# Shaping a minibinder against the UPF0122 protein H0Z39_03105

Our target is the UPF0122 protein H0Z39_03105, from Bacillota.

Target sequence: MADEKVLDKFTWINLLYDFYGPLLTGRQRELFELYYKQDLSLGEIAEHHGISRQGVYDTIGRSVASLESYEKKLGLAQRFIRECGDLEEALIILSMPQYCKDENLVRVRDILQRMLEPGPKQ

Starting minibinder: GRRRRRRRKLRRLERILIRAALEEAEEEGEDEESKREIRELIEEIFELFLPNAEAAGDYDDDDIRNAFEAAARIFLPGGYSELLEEMEEILAE

The two are predicted to dock like this:
Amino acid sequence: MADEKVLDKFTWINLLYDFYGPLLTGRQRELFELYYKQDLSLGEIAEHHGISRQGVYDTIGRSVASLESYEKKLGLAQRFIRECGDLEEALIILSMPQYCKDENLVRVRDILQRMLEPGPKQ
Amino acid sequence: GRRRRRRRKLRRLERILIRAALEEAEEEGEDEESKREIRELIEEIFELFLPNAEAAGDYDDDDIRNAFEAAARIFLPGGYSELLEEMEEILAE
């Protein structure tokens, strides 16, 4: 039985941020990034910004709740996960020996592989 | 005051995005149900943004720009540069 990829909580929240981070305020993004990207503790963030630990916790919590609300309406991150899974499955099939001798199928495989590569698009 | 003016600007921004998205949907031959769904999604995104931004404390025009461009990218994948020019005119008021 194929289990859908289960992302841990941090990975899932970071994926949501990739899609919806611009919909947060600059303050929300700044605190989110210190916590989720730079791995600072709530106490370290609080000291860095001269605010209470509770204030940092509340801001980050609200940010995560907002990201989840956008995903509930738009579903972009879940679609991305599903599409990546479909592409990976297609690549597994096209990597079978009987398909590696067909130049057109090798070209298709290479195209799909580029679609899965992380990084900026031109 | 300032909060009320920002809310009015956001409502105007919502309207121009809806107009542009419905114009694109019409050009692509979408039916009326699809257009209604697009309008509703845009309305829901703006309804989520405003209370969240106000609860996070103070927000500014840069926050609005970033959010509007993100929404425009989602709903107008074919291009939105003219829409961003309209946004700047609204924010300059």
């Amino acid at each position: 039985m194929a289990d859908e990829k289960v992302l841990d909580k941090f990975t899932w929240i970071n994926l949501l941020y990739d899609f919806y981070g611009p919909l947060l305020t600059g303050r929300q993004r700044e605190l989110f990034e210190l916590y989720y990207k730079q791995d600072l503790s709530l106490g370290e963030i609080a000291e860095h910004h001269g605010i209470s630990r509770q204030g940092v916790y509340d801001t980050i919590g609200r940010s995560v709740a907002s990201l989840e609300s956008y995903e509930k309406k738009l579903g972009l991150a879940q679609r991305f996960i599903r599409e990546c899974g479909d592409l990976e499955e297609a690549l597994i099939i096209l990597s079978m020996p009987q398909y590696c001798k067909d130049e057109n199928l090798v070209r298709v495989r290479d195209i799909l592989q580029r679609m899965l590569e992380p990084g900026p698009k031109q | 005051g300032r909060r009320r003016r920002r809310r009015r600007k956001l409502r105007r921004l919502e309207r121009i995005l809806i107009r542009a998205a419905l114009e694109e949907a019409e050009e692509e031959g979408e039916d009326e149900e699809s257009k209604r769904e697009i309008r509703e999604l845009i309305e829901e995104i703006f309804e989520l943004f405003l209370p969240n931004a106000e609860a996070a404390g103070d927000y500014d025009d840069d926050d609005i720009r970033n959010a509007f461009e993100a929404a425009a990218r989602i709903f107008l994948p074919g291009g939105y540069s003219e829409l961003l020019e309209e946004m700047e005119e609204i924010l300059a008021e």

Every structure here is computed, and every gain or loss in binding is a model's prediction rather than a measurement.

## 1. L41F, F49M and Y59F

Let's begin with L41F and F49M, in the binder's second helix, and Y59F, in the following loop. This candidate is predicted to bind far worse than the starting design, our template. There, L41 rests on the target's K73, F49 rests on its L23, and Y59 grazes its T25. All three replacements are hydrophobic, yet the model cannot place the binder reliably, so we can't say which is responsible.

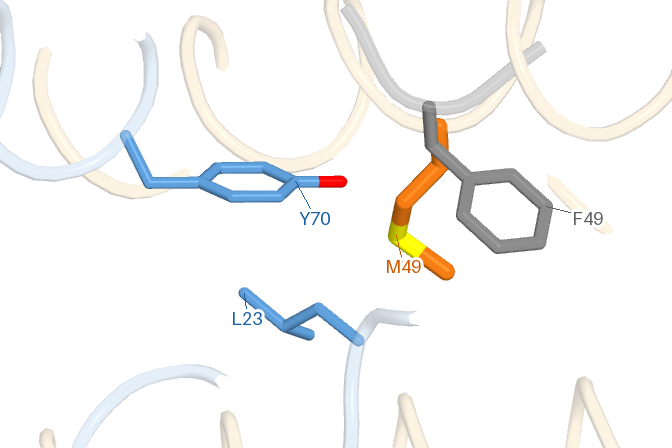
F49M beside the target's L23 and Y70, with the old side chain in gray, the new one in orange and target residues in blue. The close-ups each come from a single predicted structure, whose polar contacts are dashed; the text counts only contacts that most of the models share.

## 2. L48M and A67E

Next come L48M and A67E, which together are expected to hurt badly. The binder's L48 lies against the target's S69 and Y70. A67, in the third helix, sits on the target's L23 and makes a backbone hydrogen bond with its P22. A charged glutamate may fit poorly in that close, nonpolar spot, but with no trustworthy complex to inspect, that remains an inference.

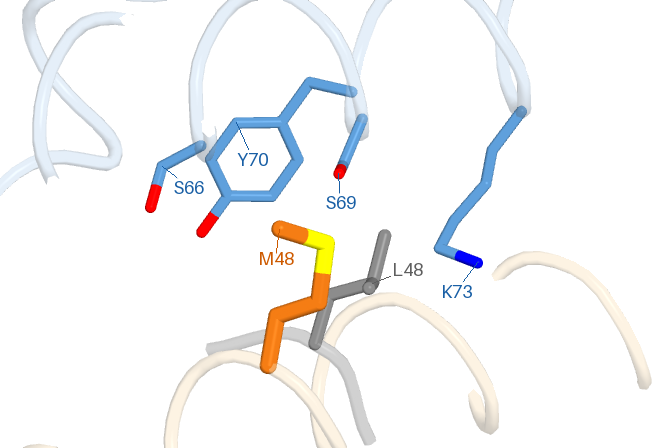
L48M with the target's S66, S69, Y70 and K73.

## 3. I45L, A70Q and A71L

With I45L, A70Q and A71L, the candidate is predicted to bind better. Leucine at 45 keeps the contacts with the target's Y70 and L74 and adds its K73. Glutamine at 70 still covers the target's P22 and L23, and now hydrogen-bonds to the backbone of its F19. Leucine at 71 reaches the target's L23, where alanine made no lasting contact, and the binder's N66 settles onto P22.

Fuller coverage of this hydrophobic surface plausibly explains the gain, though the changes share the credit. All three enter the template.

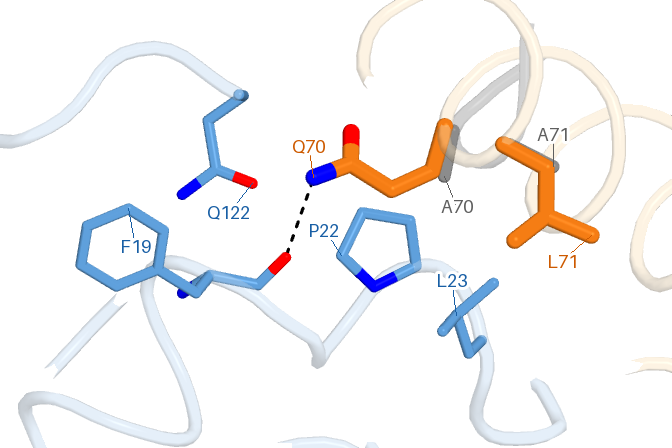
A70Q and A71L with the target's F19, P22 and L23.

## 4. A55K and I74V

Pairing A55K with I74V gives a candidate predicted to bind far worse. The binder's I74 nestles against the target's L74 and L76, and valine, a carbon shorter, only skims them. Alanine at 55 brushes the target's R62, while lysine finds no stable partner. Thinner packing and an unwelcome positive charge are both possible causes.

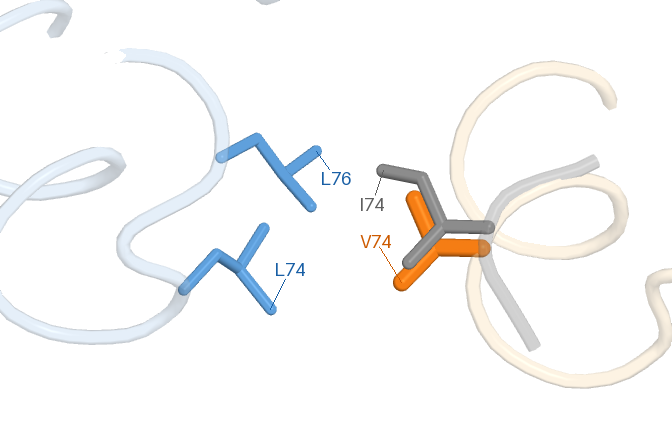
I74V with the target's L74 and L76.

## 5. D63Y

D63Y, on its own, is expected to hurt. The binder's aspartate lies on the target's T25 and hydrogen-bonds to the backbone of G26. Tyrosine bonds to the backbone of L23 instead and spreads over L23, L24 and T25.

Although the binder's L41 gains the target's L74, its N66 loses the target's P22, as does the backbone hydrogen bond from A67. The big ring seems to win its contacts at its neighbors' expense.

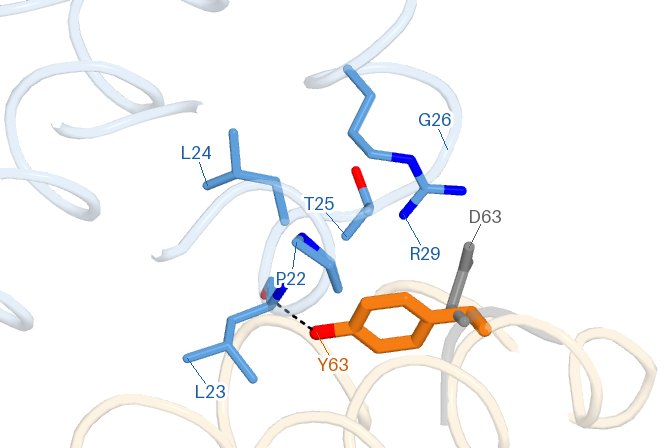
D63Y with the target's stretch from P22 to G26, and R29.

## 6. A55Y

Now take A55Y, which leaves predicted binding about the same. Tyrosine turns a glancing contact with the target's R62 into a hydrogen bond, while the binder's N66 slips off the target's P22. Perhaps the two cancel, or perhaps this bond is worth little. The template keeps its alanine.

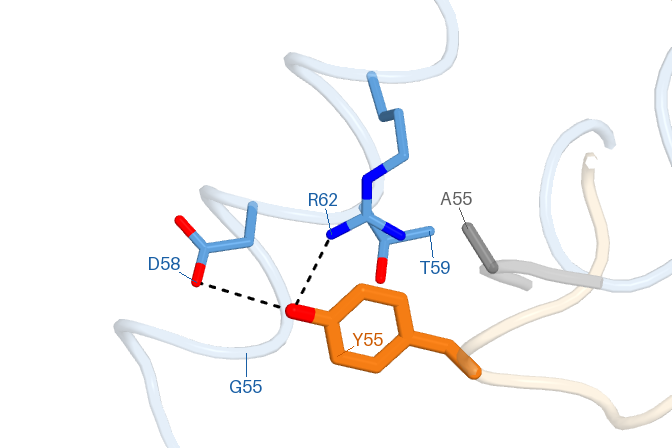
A55Y with the target's D58, T59 and R62, the old binder overlaid on the new pose.

## 7. N52Q and I74L

The combination of N52Q and I74L is predicted to bind much worse. Glutamine preserves asparagine's hydrogen bond to the target's S66. Leucine at binder position 74 holds the target's L76 but lets go of the target's L74. Nearby, the binder's L41 picks up that leucine, and its L45 loses the target's K73.

Isoleucine's branching may suit this site particularly well, but these modest shifts don't fully explain so large a drop.

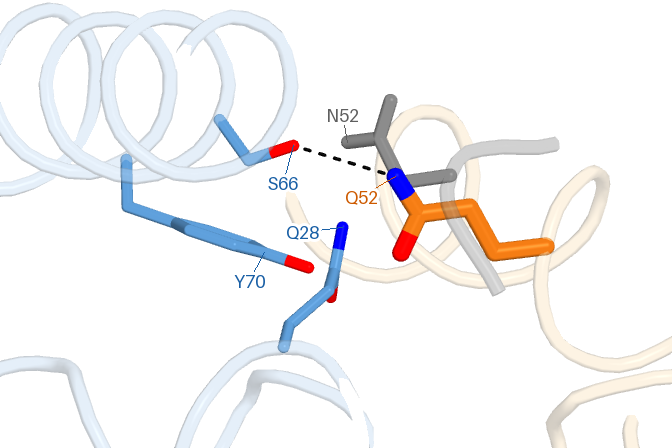
N52Q with the target's Q28, S66 and Y70.

## 8. Y59Q and D63R

Here we have Y59Q and D63R, and they are expected to hurt a great deal. In the template, both residues face the target's T25, and D63 bonds to the backbone of G26. The candidate has no dependable pose. Arginine reverses the charge near the target's R29, so repulsion is a reasonable guess, though losing the binder's tyrosine could matter too.

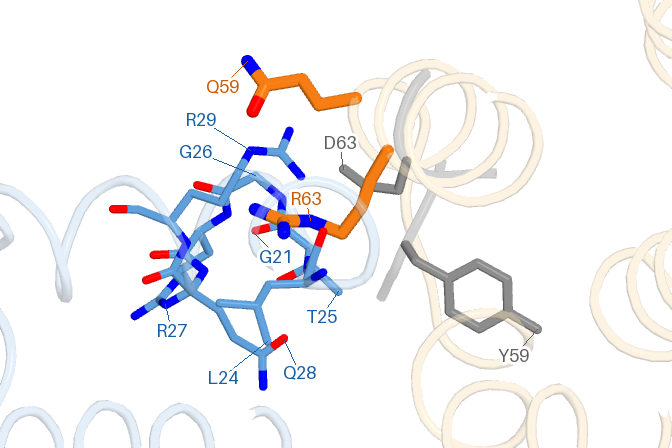
D63R and Y59Q, overlaid on the template's pose, with the target's T25, G26 and R29.

## 9. F49R, A56V and F75R

What about F49R, A56V and F75R? Predicted binding is far worse, and the model finds no convincing arrangement. The binder's F49 ordinarily meets the target's L23, A56 meets its Q28, and F75 just reaches its L74. Swapping phenylalanines for arginines puts charge beside leucines and may also disturb the binder's own core. We can't judge the valine separately.

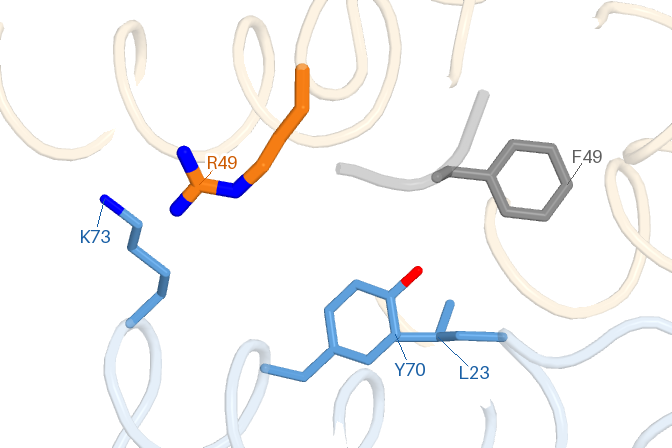
F49R, overlaid on the template's pose, with the target's L23, Y70 and K73.

## 10. L41V, F49W and F75W

The candidate carrying L41V, F49W and F75W is predicted to bind far worse. Valine barely reaches the target's K73, which leucine lay against. W49 keeps the target's L23, W75 makes firmer contact with its L74, and the binder's Y59 gains its L24.

But look along the third helix: N66 and A67 lose their hold on the target's P22, and Q70 comes off its L23. The bulkier rings may be pushing that helix out of position.

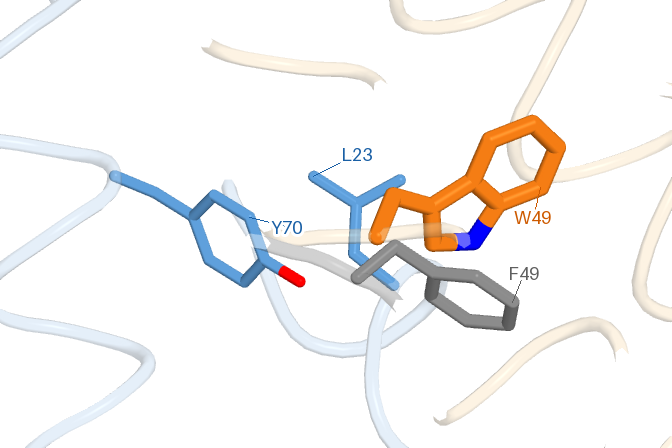
F49W with the target's L23 and Y70.

## 11. L41I and L45I

Turning two leucines into isoleucines, L41I and L45I, is expected to hurt. I45 keeps the same target partners, Y70, K73 and L74, but I41 only grazes K73 and L74. The binder's F75 gains the target's L74, and its N66 loses P22. Isoleucine branches closer to the backbone, so the loss may come from poorer reach at 41.

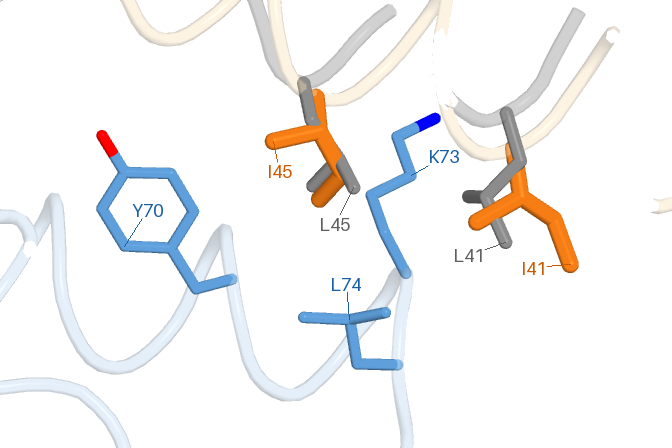
L45I and L41I with the target's Y70, K73 and L74.

## 12. L45E, D63L and N66Q

With L45E, D63L and N66Q, the binder is predicted to bind much worse, and its placement becomes uncertain. Glutamate replaces a leucine tucked against the target's Y70, K73 and L74, where burying a charge is probably costly. Leucine at 63 cannot make aspartate's side-chain bond to the target's G26, and glutamine lengthens a residue resting on its P22. Any of these could contribute.

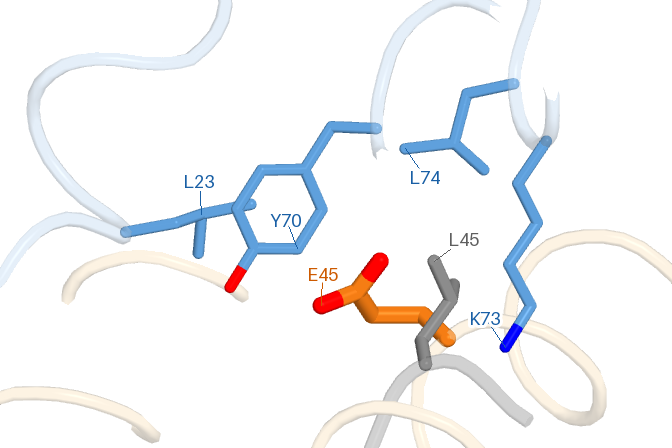
L45E with the target's L23, Y70, K73 and L74.

## 13. A56S

A56S adds just a hydroxyl, and it is expected to help. Serine keeps alanine's contact with the target's Q28 and forms a hydrogen bond to its T25. Farther away, the binder's L41 gains the target's L74. A small polar group appears to suit this polar part of the surface, and S56 joins the template.

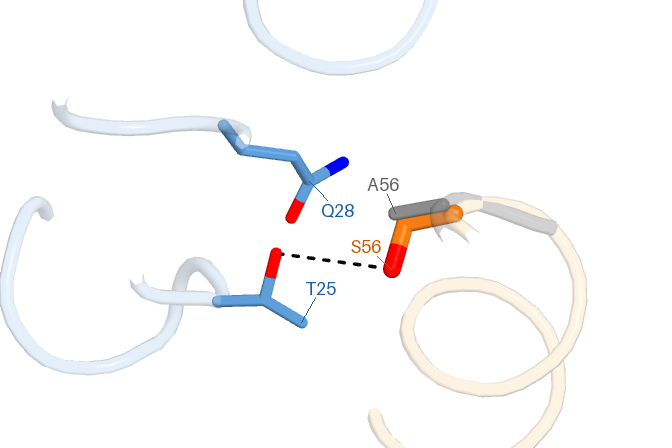
A56S with the target's T25 and Q28.

## 14. A55R and L71R

Two arginines, A55R and L71R, are expected to hurt severely. No reliable complex emerges, so we reason from the template. Position 55 is near the target's R62, a like charge, and the binder's L71 covers the target's hydrophobic L23. Either site could be a poor home for arginine.

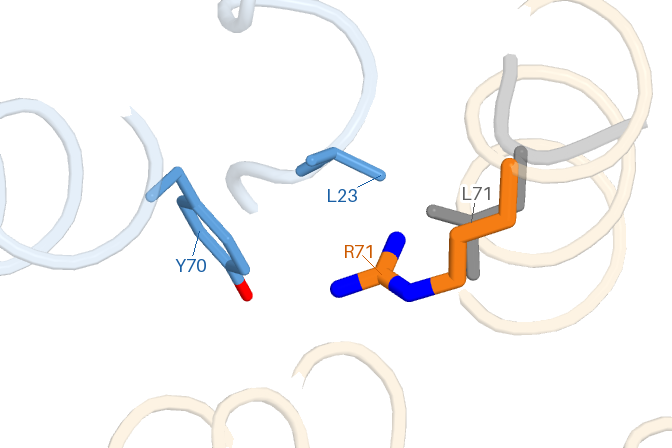
L71R, overlaid on the template's pose, with the target's L23 and Y70.

## 15. L48M

Now L48M comes alone, and the candidate is predicted to bind worse. Methionine touches the same target residues as leucine, S69, Y70 and K73, so the contacts don't explain the loss. Its more flexible chain may cost more to hold in place. The drop is milder than in candidate 2, which suggests that A67E added harm there, although the templates differ.

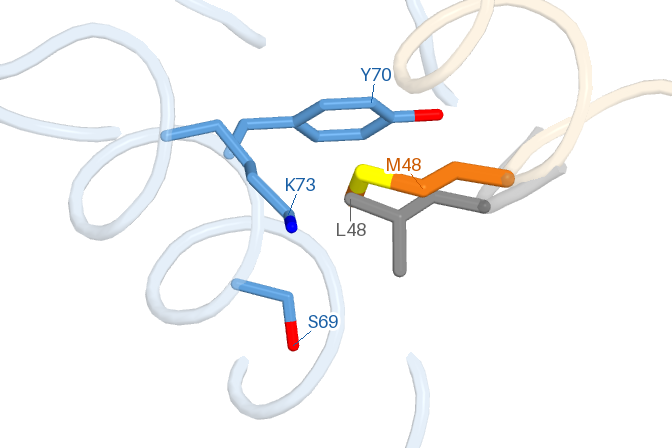
L48M with the target's S69, Y70 and K73.

## 16. N66K

For N66K, the prediction is worse binding. In the current template, the binder's asparagine lightly touches the target's P22 and R29. Lysine lies against R29, bringing positive charges together.

The interface rearranges. The binder's D63 forms a salt bridge with R29, and Y59 engages the target's T25 and the backbone of L23. Meanwhile, the binder's S56 loses T25 and Q28, and L48 loses the target's K73. Repulsion may be what sets this off.

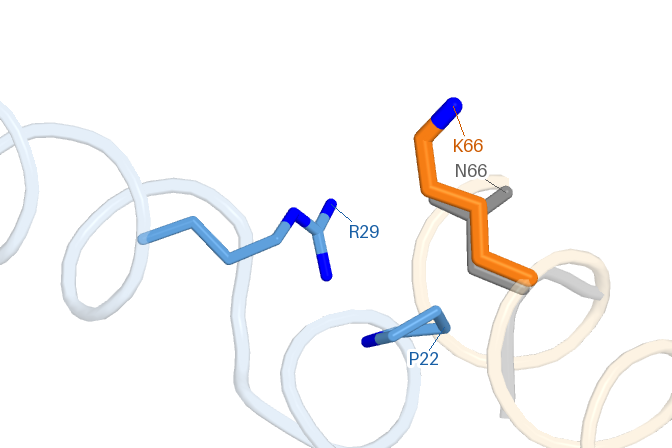
N66K with the target's P22 and R29.

## 17. F49M, N52Y and A55I

Taken together, F49M, N52Y and A55I are expected to hurt. The binder's N52 hydrogen-bonds to the target's Q28 and S66, and tyrosine merely brushes them. M49 gives up a light contact with the target's L23, and I55 has no consistent partner.

Again the binder's S56 loses its contacts and L48 leaves the target's K73, while Y59 gains the target's T25 and D63 its R29. The missing hydrogen bonds are a likely cause, though no change is isolated.

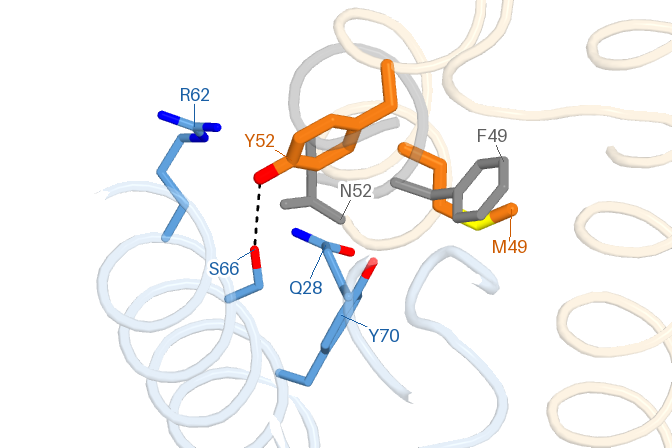
N52Y and F49M with the target's Q28, R62, S66 and Y70, the old binder overlaid on the new pose.

## 18. L50I and P51E

The candidate with L50I and P51E is predicted to bind better. Neither position makes lasting contact with the target, before or after. What appears is a hydrogen bond from the backbone of the binder's F49 to the target's Y70.

Proline interrupts a helix's backbone hydrogen bonding, so replacing it may let the second helix sit more favorably, though we can't separate that from L50I. Both go into the template.

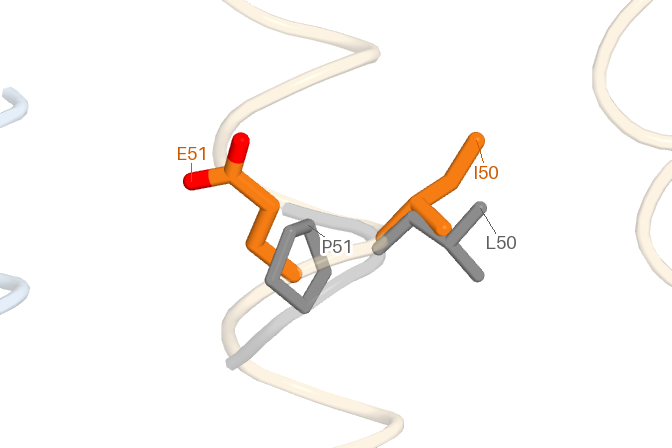
L50I and P51E, with no target residue close enough to be drawn.

## 19. L48D, N52D and N66E

Three acidic changes, L48D, N52D and N66E, give a candidate predicted to bind worse. Salt bridges do form: D48 with the target's K73, and both E66 and D63 with its R29.

However, position 48 loses its packing on the target's S69 and K73, and D52 keeps the bond to S66 but drops Q28. The binder's E44 loses its own salt bridge to K73, and the bond from F49 to the target's Y70 disappears. The new charge pairs apparently don't repay those losses.

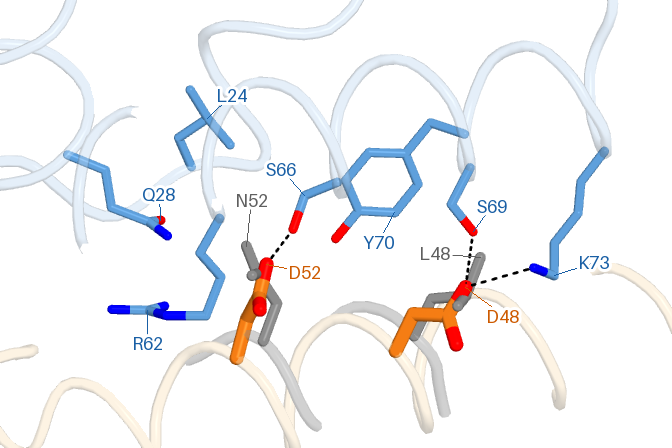
N52D and L48D with the target's Q28, S66, S69, Y70 and K73.

## What this target wants

The best design is candidate 18, which carries I45L, L50I, P51E, A56S, A70Q and A71L. It is predicted to bind far better than the starting design, with a confidently modelled interface.

Final sequence: GRRRRRRRKLRRLERILIRAALEEAEEEGEDEESKREIRELIEELFELFIENAEASGDYDDDDIRNAFEQLARIFLPGGYSELLEEMEEILAE

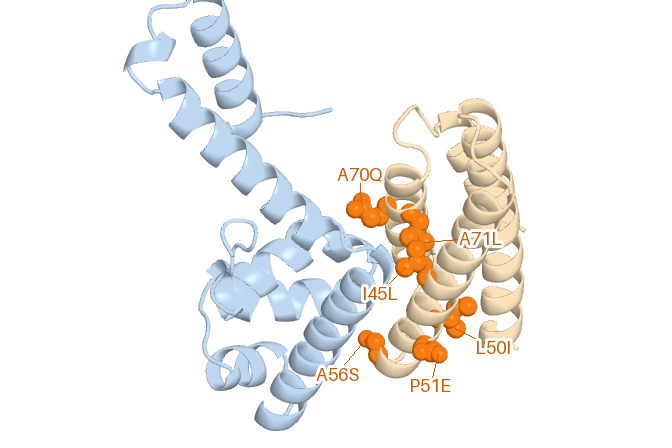
The final complex, with the target in pale blue, the binder in pale orange and side chains that differ from the start as orange spheres.

The predictions favor well-fitted hydrophobic side chains at the center. The binder's leucines at 41, 45 and 48 cover the target's S69, Y70, K73 and L74, with E44 pairing with K73. Its F49, A67 and L71 gather around the target's L23, and I74 meets the target's L74 and L76.

Around that center, they favor particular polar groups: the binder's N52 for the target's Q28 and S66, D63 for the backbone of G26, and Q70 for the backbone of F19. Serine is preferred to alanine at 56, beside the target's Q28, although its bond to T25 doesn't persist in the final model. The second helix also fares better with I50 and E51 in place of leucine and proline.

The predictions discourage charge on the hydrophobic patch, positive residues near the target's R29 and R62, and bulky rings at 52 or 63. Even conservative swaps at 41, 48 and 74 appear in candidates predicted to bind worse, though only L48M is tested alone. And a new hydrogen bond or salt bridge offers little expected benefit when it displaces contacts the binder already has.